Side-chain changes in a nanobody against a bacterial UBC core domain-containing protein

The target is a bacterial UBC core domain-containing protein, possibly a single domain of it: MTPEVEIAIAELKQVFAEHKIDVDPEDQGGAYVVVHDLGIGERYTPSQTWVGFTINFQYPRSDVYPHFIDPDIHRFDGAGFGQGISGPINWHNRNAIQISRRSNHWNPTHDTAAIKLLKVLEWIRKQ

The starting binder is a nanobody, numbered sequentially along its chain: DVQLQASGGGSVQAGGSLRLSCVASQNLDSFLVLGWYRQVPGSQRERVALIVRRNTHYAGSVEGRFTISRDNAKNSIYLQMNNLKPEDSAVYYCRAANRKDYWGQGTQVTVSS

Folding the sequences together gives this model.
Amino acid sequence: MTPEVEIAIAELKQVFAEHKIDVDPEDQGGAYVVVHDLGIGERYTPSQTWVGFTINFQYPRSDVYPHFIDPDIHRFDGAGFGQGISGPINWHNRNAIQISRRSNHWNPTHDTAAIKLLKVLEWIRKQ
Amino acid sequence: DVQLQASGGGSVQAGGSLRLSCVASQNLDSFLVLGWYRQVPGSQRERVALIVRRNTHYAGSVEGRFTISRDNAKNSIYLQMNNLKPEDSAVYYCRAANRKDYWGQGTQVTVSS
């Protein structure tokens, strides 16, 4: 992993310290990351999911998106997912639903994978 | 051996403001994560506000009302809490983390209706 990706992993481990995190190095210096048992709110069943994503070797110059969640997640009210959610798809040997939340103004100097994941979780909870 | 001393809690009426302070025993630039968390008895501790590098993040329930900040010269982390609501009542803990995880002792905030 590049030094910048290693720092991102360390930040993720501190922000999500109570969660299991799987890290698998990507060949060019990025990483595949899965954070387990994240709460997504009572609008969904199950109300917890793993969340997976790739940190590109060009990070922090590149945004961190898309994100991937457990394909068994459904809205509790039975409604379909809105815009920006698609699948099922295979990502890193997992069946998943893809969440495509590209940042409008990614700033390489202070935007981080850990804060991005928090923003994605809050977005999911509101859907 | 890193020590965090939290202060600034108290009792206020709904709609009021408080400013929490947390003084660290070493330079804040040595930490990856700075934050404020809160806990109500019988519940899990929840994230309120974070600084990661120069980026900030807020829980949805406090966004627009709370502001986290830092003063490196004073080794201090702040939480400005405006438009306080009864549901904001909790013990507030500051946190600083690098390879190790450090917590303040907590400061009680009580908001009455």

All structures and binding outcomes here are computer predictions, not measurements.

With p.Leu50Phe introduced in CDR2, the binder's predicted affinity holds about steady. Leu50 rests against target Val15, whereas phenylalanine meets target Leu118 and the binder shifts. Among other exchanges, binder Tyr37 gains a hydrogen bond to target Glu18 while binder Asn55 loses one to target Asp111. Gains and losses seem to cancel, and the starting design remains the parent, the best design so far and the basis of the next candidate.

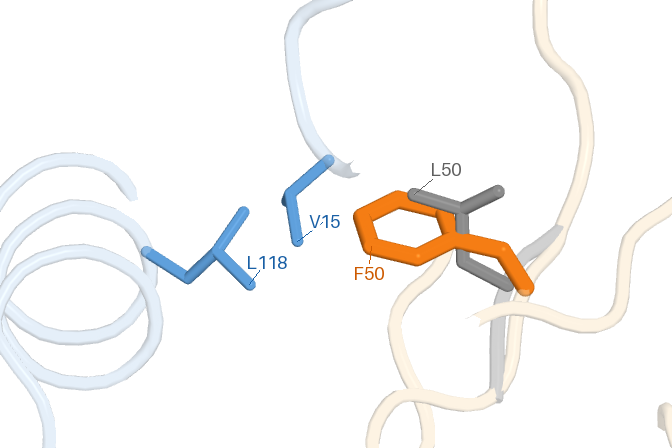
The p.Leu50Phe change, with the old binder laid onto the new pose, the old side chain gray, the new one orange, and target Val15 and Leu118 blue. Only one of the repeated predictions is pictured each time, with dashes for its possible hydrogen bonds; the discussion ignores those that don't recur across predictions.

Swapping in p.Val52Asn, also in CDR2, is expected to leave a far weaker binder. Val52 lies against target Glu11, Thr112 and Ile115. The candidate cannot be placed reliably on the target, so its contacts are unknown, but a polar amide plausibly pays a price for shedding water at this partly nonpolar site.

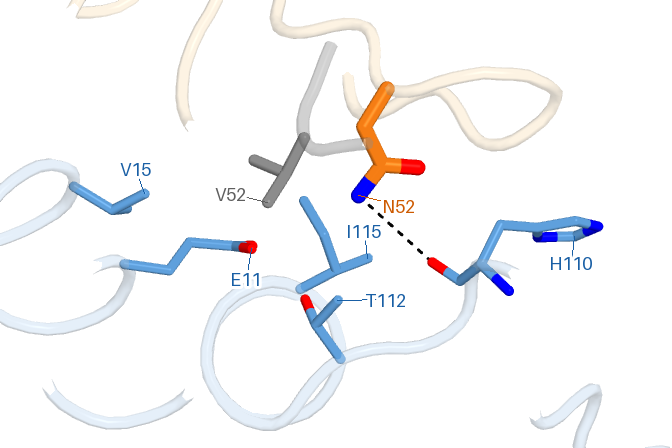
The p.Val52Asn change with target Glu11, Val15, His110, Thr112 and Ile115.

The next candidate models p.Arg99Thr in CDR3, which appears to leave binding essentially unaffected. Arginine and threonine both only graze target Gln14, so there is probably little to gain or lose. The parent stays.

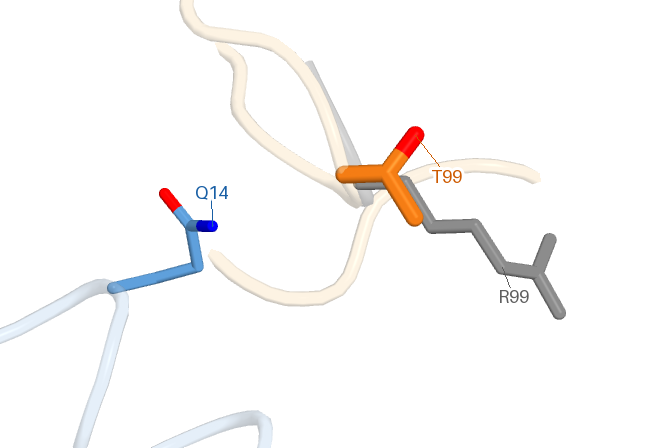
The p.Arg99Thr change with target Gln14.

Provided p.Arg95Gln is present in CDR3, the binder's hold is predicted to loosen. Arg95 hydrogen-bonds to both the backbone and the side chain of target Gln14. Glutamine keeps no lasting contact, probably because it is too short to span the gap, and the change is dropped.

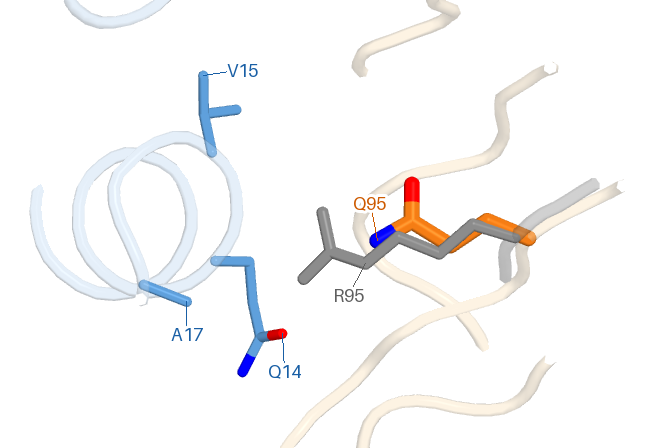
The p.Arg95Gln change with target Gln14, Val15 and Ala17.

With p.Arg53Lys in place in CDR2, computed binding stays about level. Lysine preserves the contacts with target Glu11 and Thr112 but loses arginine's salt bridge to Glu11. That bridge seems to add little in this parent, which is retained.

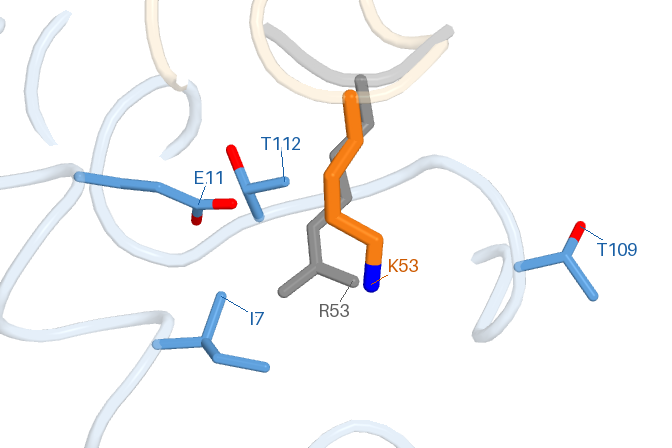
The p.Arg53Lys change with target Ile7, Glu11, Thr109 and Thr112.

With p.Leu32Phe introduced in CDR1, predicted affinity rises. Leucine touches only target Ala10, while phenylalanine spreads across target Glu11, Gln14 and Val15. The binder resettles: its Arg47 trades a hydrogen bond to the target Val15 backbone for a salt bridge with target Glu18, and its Arg53 bonds to the backbone of target His110. The broad ring probably buries more surface, though the new pose may contribute too. This candidate becomes the parent.

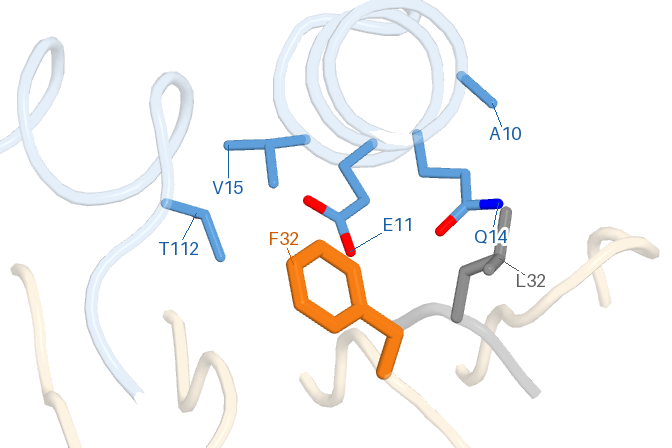
The p.Leu32Phe change with target Ala10, Glu11, Gln14, Val15 and Thr112.

Swapping in p.Asn55Tyr in CDR2 is predicted to make a stronger binder. In the parent, Asn55 reaches only target Ile115. Tyrosine lies along a target helix, covering Ile115, Leu118, Lys119 and Glu122 and hydrogen-bonding to Glu122, which binder His57 now bonds to as well. An aromatic ring likely suits this strip, where the carbon stems of charged residues extend a hydrophobic patch. The new parent carries both Phe32 and Tyr55.

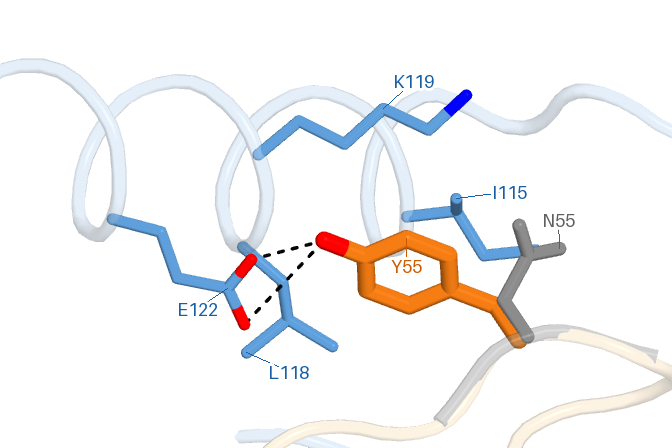
The p.Asn55Tyr change with target Ile115, Leu118, Lys119 and Glu122.

Modeled next is p.Tyr55Phe, and it appears to leave binding much the same. Removing the hydroxyl costs the contact and hydrogen bond with target Glu122, but the ring still covers target Ile115, Leu118 and Lys119. This points to the ring as the main source of tyrosine's benefit. The parent keeps Tyr55.

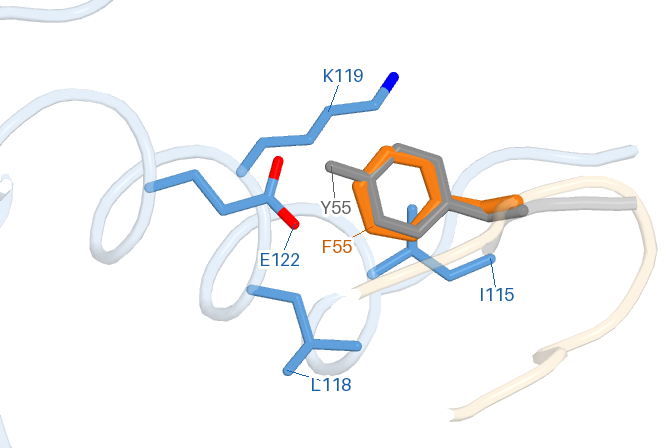
The p.Tyr55Phe change with target Ile115, Leu118, Lys119 and Glu122.

When p.Tyr58Asp is present in CDR2, the binder's hold is expected to slacken. Either residue merely brushes target Glu122 and Arg125, so direct contacts do not explain the result. The effect may be indirect, since binder Phe32 loses touch with target Gln14 and Thr112, and binder Glu63 loses a salt bridge to target Arg125. Tyr58 stays.

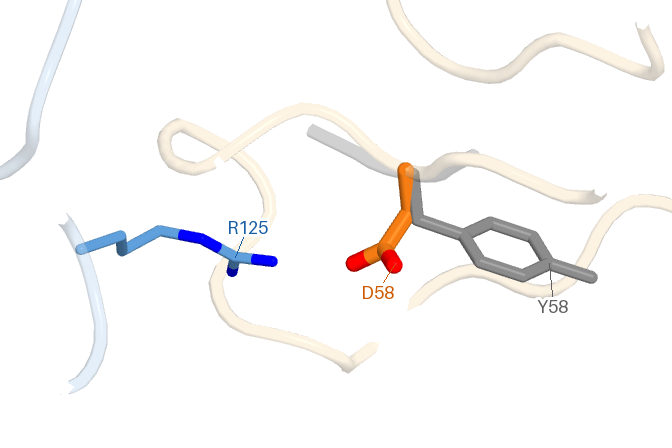
The p.Tyr58Asp change with target Arg125.

With p.Phe32Tyr in place, predicted binding falls. The parent's Phe32 nestles among target Glu11, Gln14, Val15 and Thr112, but tyrosine finds no stable contact, and binder Arg53 loses its bonds to the backbone of target Thr109 and His110. A hydroxyl, acceptable at binder position 55, may lack room or a bonding partner here. The change is not kept.

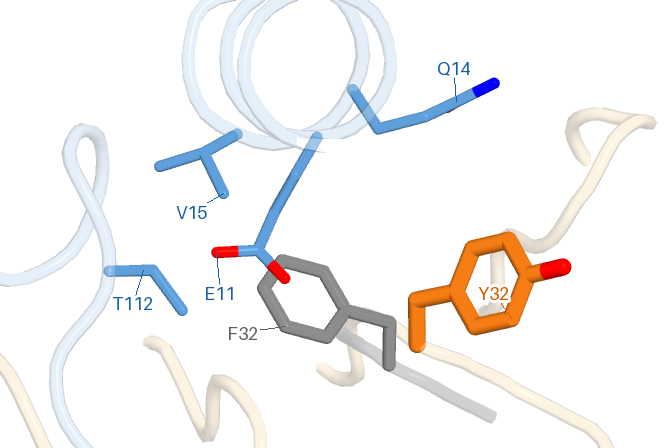
The p.Phe32Tyr change with target Glu11, Gln14, Val15 and Thr112.

With p.Tyr55Pro introduced, computed affinity drops steeply. Of tyrosine's partners, proline retains only target Ile115. Binder His57 also lets go of target Glu122, and binder Arg53 loses its bond to target His110. Losing the aromatic surface is a likely cause, and proline's constrained backbone may additionally distort the loop. The parent stands.

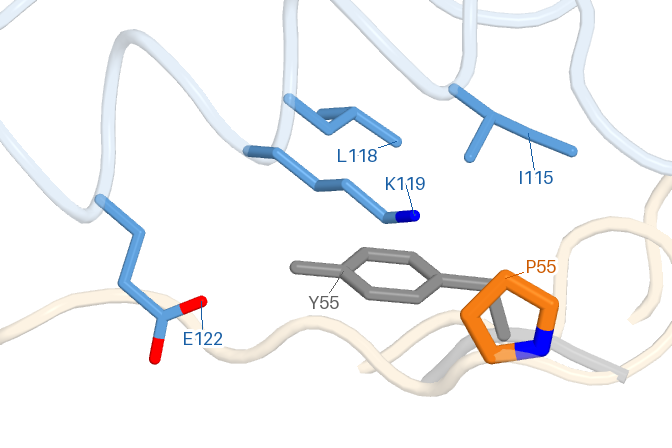
The p.Tyr55Pro change with target Ile115, Leu118, Lys119 and Glu122.

Swapping in p.Val33Gly in CDR1 is predicted to leave a much weaker binder. Valine sits against target Gln14 and Val15, and glycine has no side chain to replace it. The neighboring binder Phe32 also comes away from target Glu11, Val15 and Thr112, suggesting that Val33 both touches the target and steadies the ring. Valine is retained.

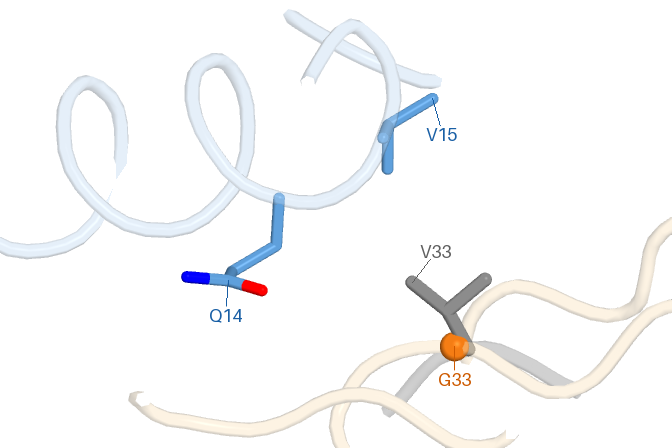
The p.Val33Gly change with target Gln14 and Val15.

The change modeled in the next candidate is p.His57Phe in CDR2, and binding appears little altered. Histidine touches target Leu118 and bonds to target Glu122, whereas phenylalanine touches target Leu118 and Lys119. Binder Tyr55 leaves Leu118 and moves its hydrogen bond from Glu122 to target Asp111, while binder Leu50 picks up Leu118. The bonds to Glu122 thus look replaceable. The parent keeps His57.

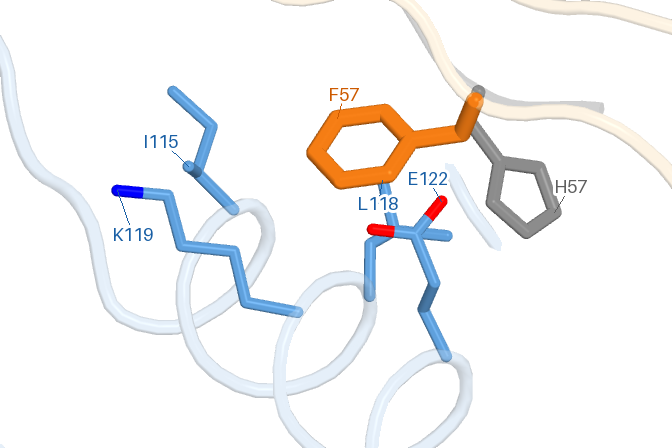
The p.His57Phe change with target Ile115, Leu118, Lys119 and Glu122.

Provided p.Tyr55Ala is present, the modeled hold loosens greatly. Alanine touches target His110 and Ile115 but gives up the rest of the helical strip. The binder shifts, and its Phe32 slips from target Glu11, Gln14 and Val15 to Ala10. Since alanine lacks proline's backbone constraint, removing the ring seems sufficient for a large loss. The parent is unchanged.

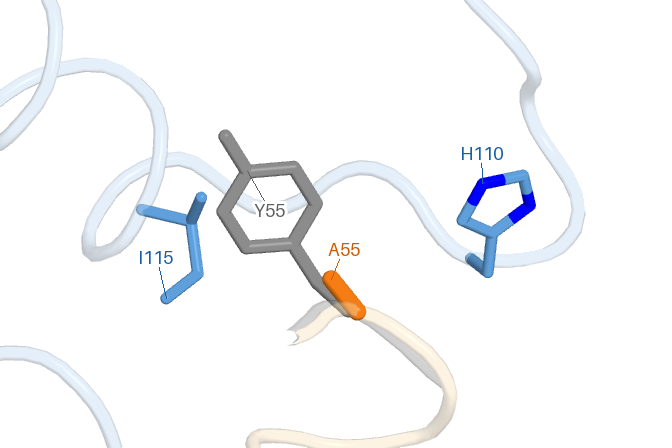
The p.Tyr55Ala change with target His110 and Ile115, the old binder laid onto the new pose.

With p.Val52Leu in place, predicted binding declines. Leucine keeps valine's contacts with target Val15 and Ile115 and adds target Glu11, but binder Phe32 loses target Gln14, Val15 and Thr112. The larger side chain probably crowds the ring off their shared patch, costing more than it adds. Val52 stays.

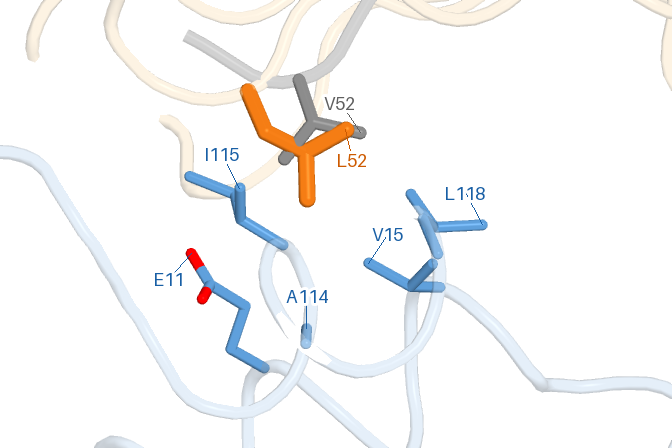
The p.Val52Leu change with target Glu11, Val15, Ala114, Ile115 and Leu118.

With p.Val52Asn introduced again, now alongside binder Phe32 and Tyr55, predicted affinity falls sharply. Valine bridges target Val15 and Ile115, and once more the asparagine candidate yields no trustworthy arrangement. The two rings apparently cannot offset a polar group at this hydrophobic spot, and the change is discarded.

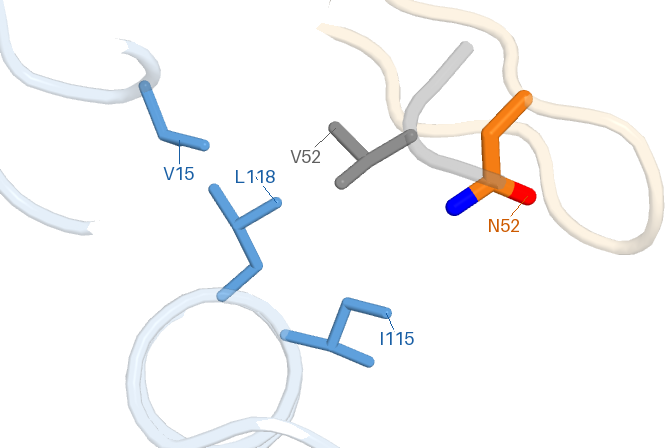
The p.Val52Asn change with target Val15, Ile115 and Leu118, the candidate laid onto the parent's pose.

Swapping in p.Tyr55Arg is expected to give a weaker binder. Arginine still lies against target Ile115 and Lys119, but loses target Leu118 and Glu122 and brings its positive charge close to that of Lys119. Its long stem may partly stand in for the ring, which would explain a milder loss than with alanine or proline. The parent is kept.

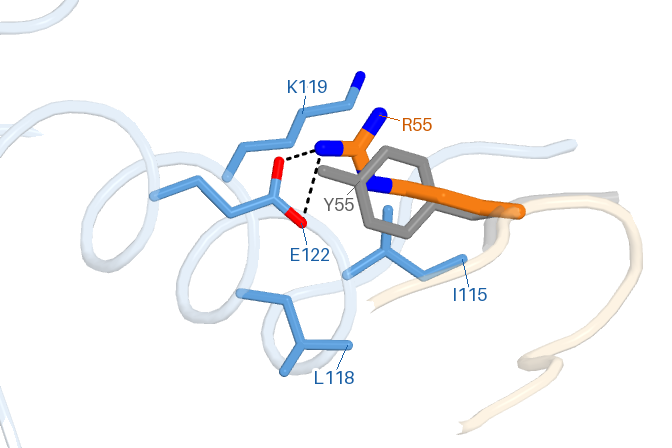
The p.Tyr55Arg change with target Ile115, Leu118, Lys119 and Glu122.

The best design overall carries p.Leu32Phe and p.Asn55Tyr. Its interface is modeled with confidence, and it is predicted to bind far better than the starting nanobody.

Its sequence is: DVQLQASGGGSVQAGGSLRLSCVASQNLDSFFVLGWYRQVPGSQRERVALIVRRYTHYAGSVEGRFTISRDNAKNSIYLQMNNLKPEDSAVYYCRAANRKDYWGQGTQVTVSS

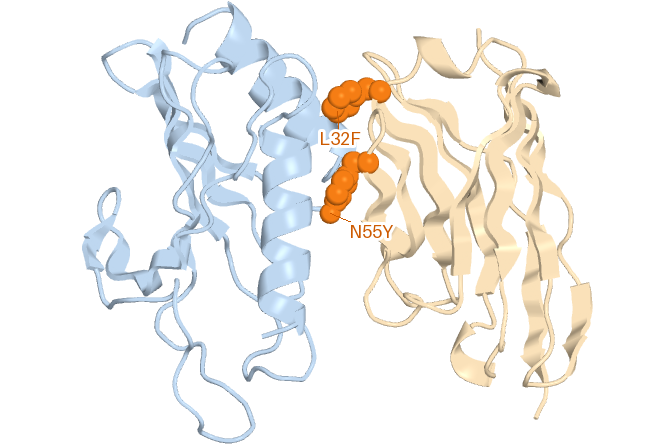
The final complex, with the target pale blue, the binder pale orange, and binder Phe32 and Tyr55 as orange spheres.

Against this target, the predictions favor closely fitted, largely nonpolar cover of two helical surfaces. On target Glu11, Gln14 and Val15, they favor phenylalanine at binder position 32, supported by valine at 33. Along target Ile115, Leu118 and Lys119, they favor an aromatic ring at binder position 55, either tyrosine or phenylalanine. Between the two surfaces, binder position 52 does best with the compact, hydrophobic valine.

Among the polar contacts, the predictions favor arginine at binder position 95, reaching target Gln14. The binder's framework adds salt bridges, from Arg47 to target Glu18 and from Glu63 to target Arg125 and Lys126, though no candidate tests them directly. Binder positions 50, 53, 57 and 99 each tolerate the one alternative tried. The binder changes to avoid, by these predictions, are a ring hydroxyl at 32, glycine at 33, asparagine or leucine at 52, alanine, proline or arginine at 55, aspartate at 58 and glutamine at 95.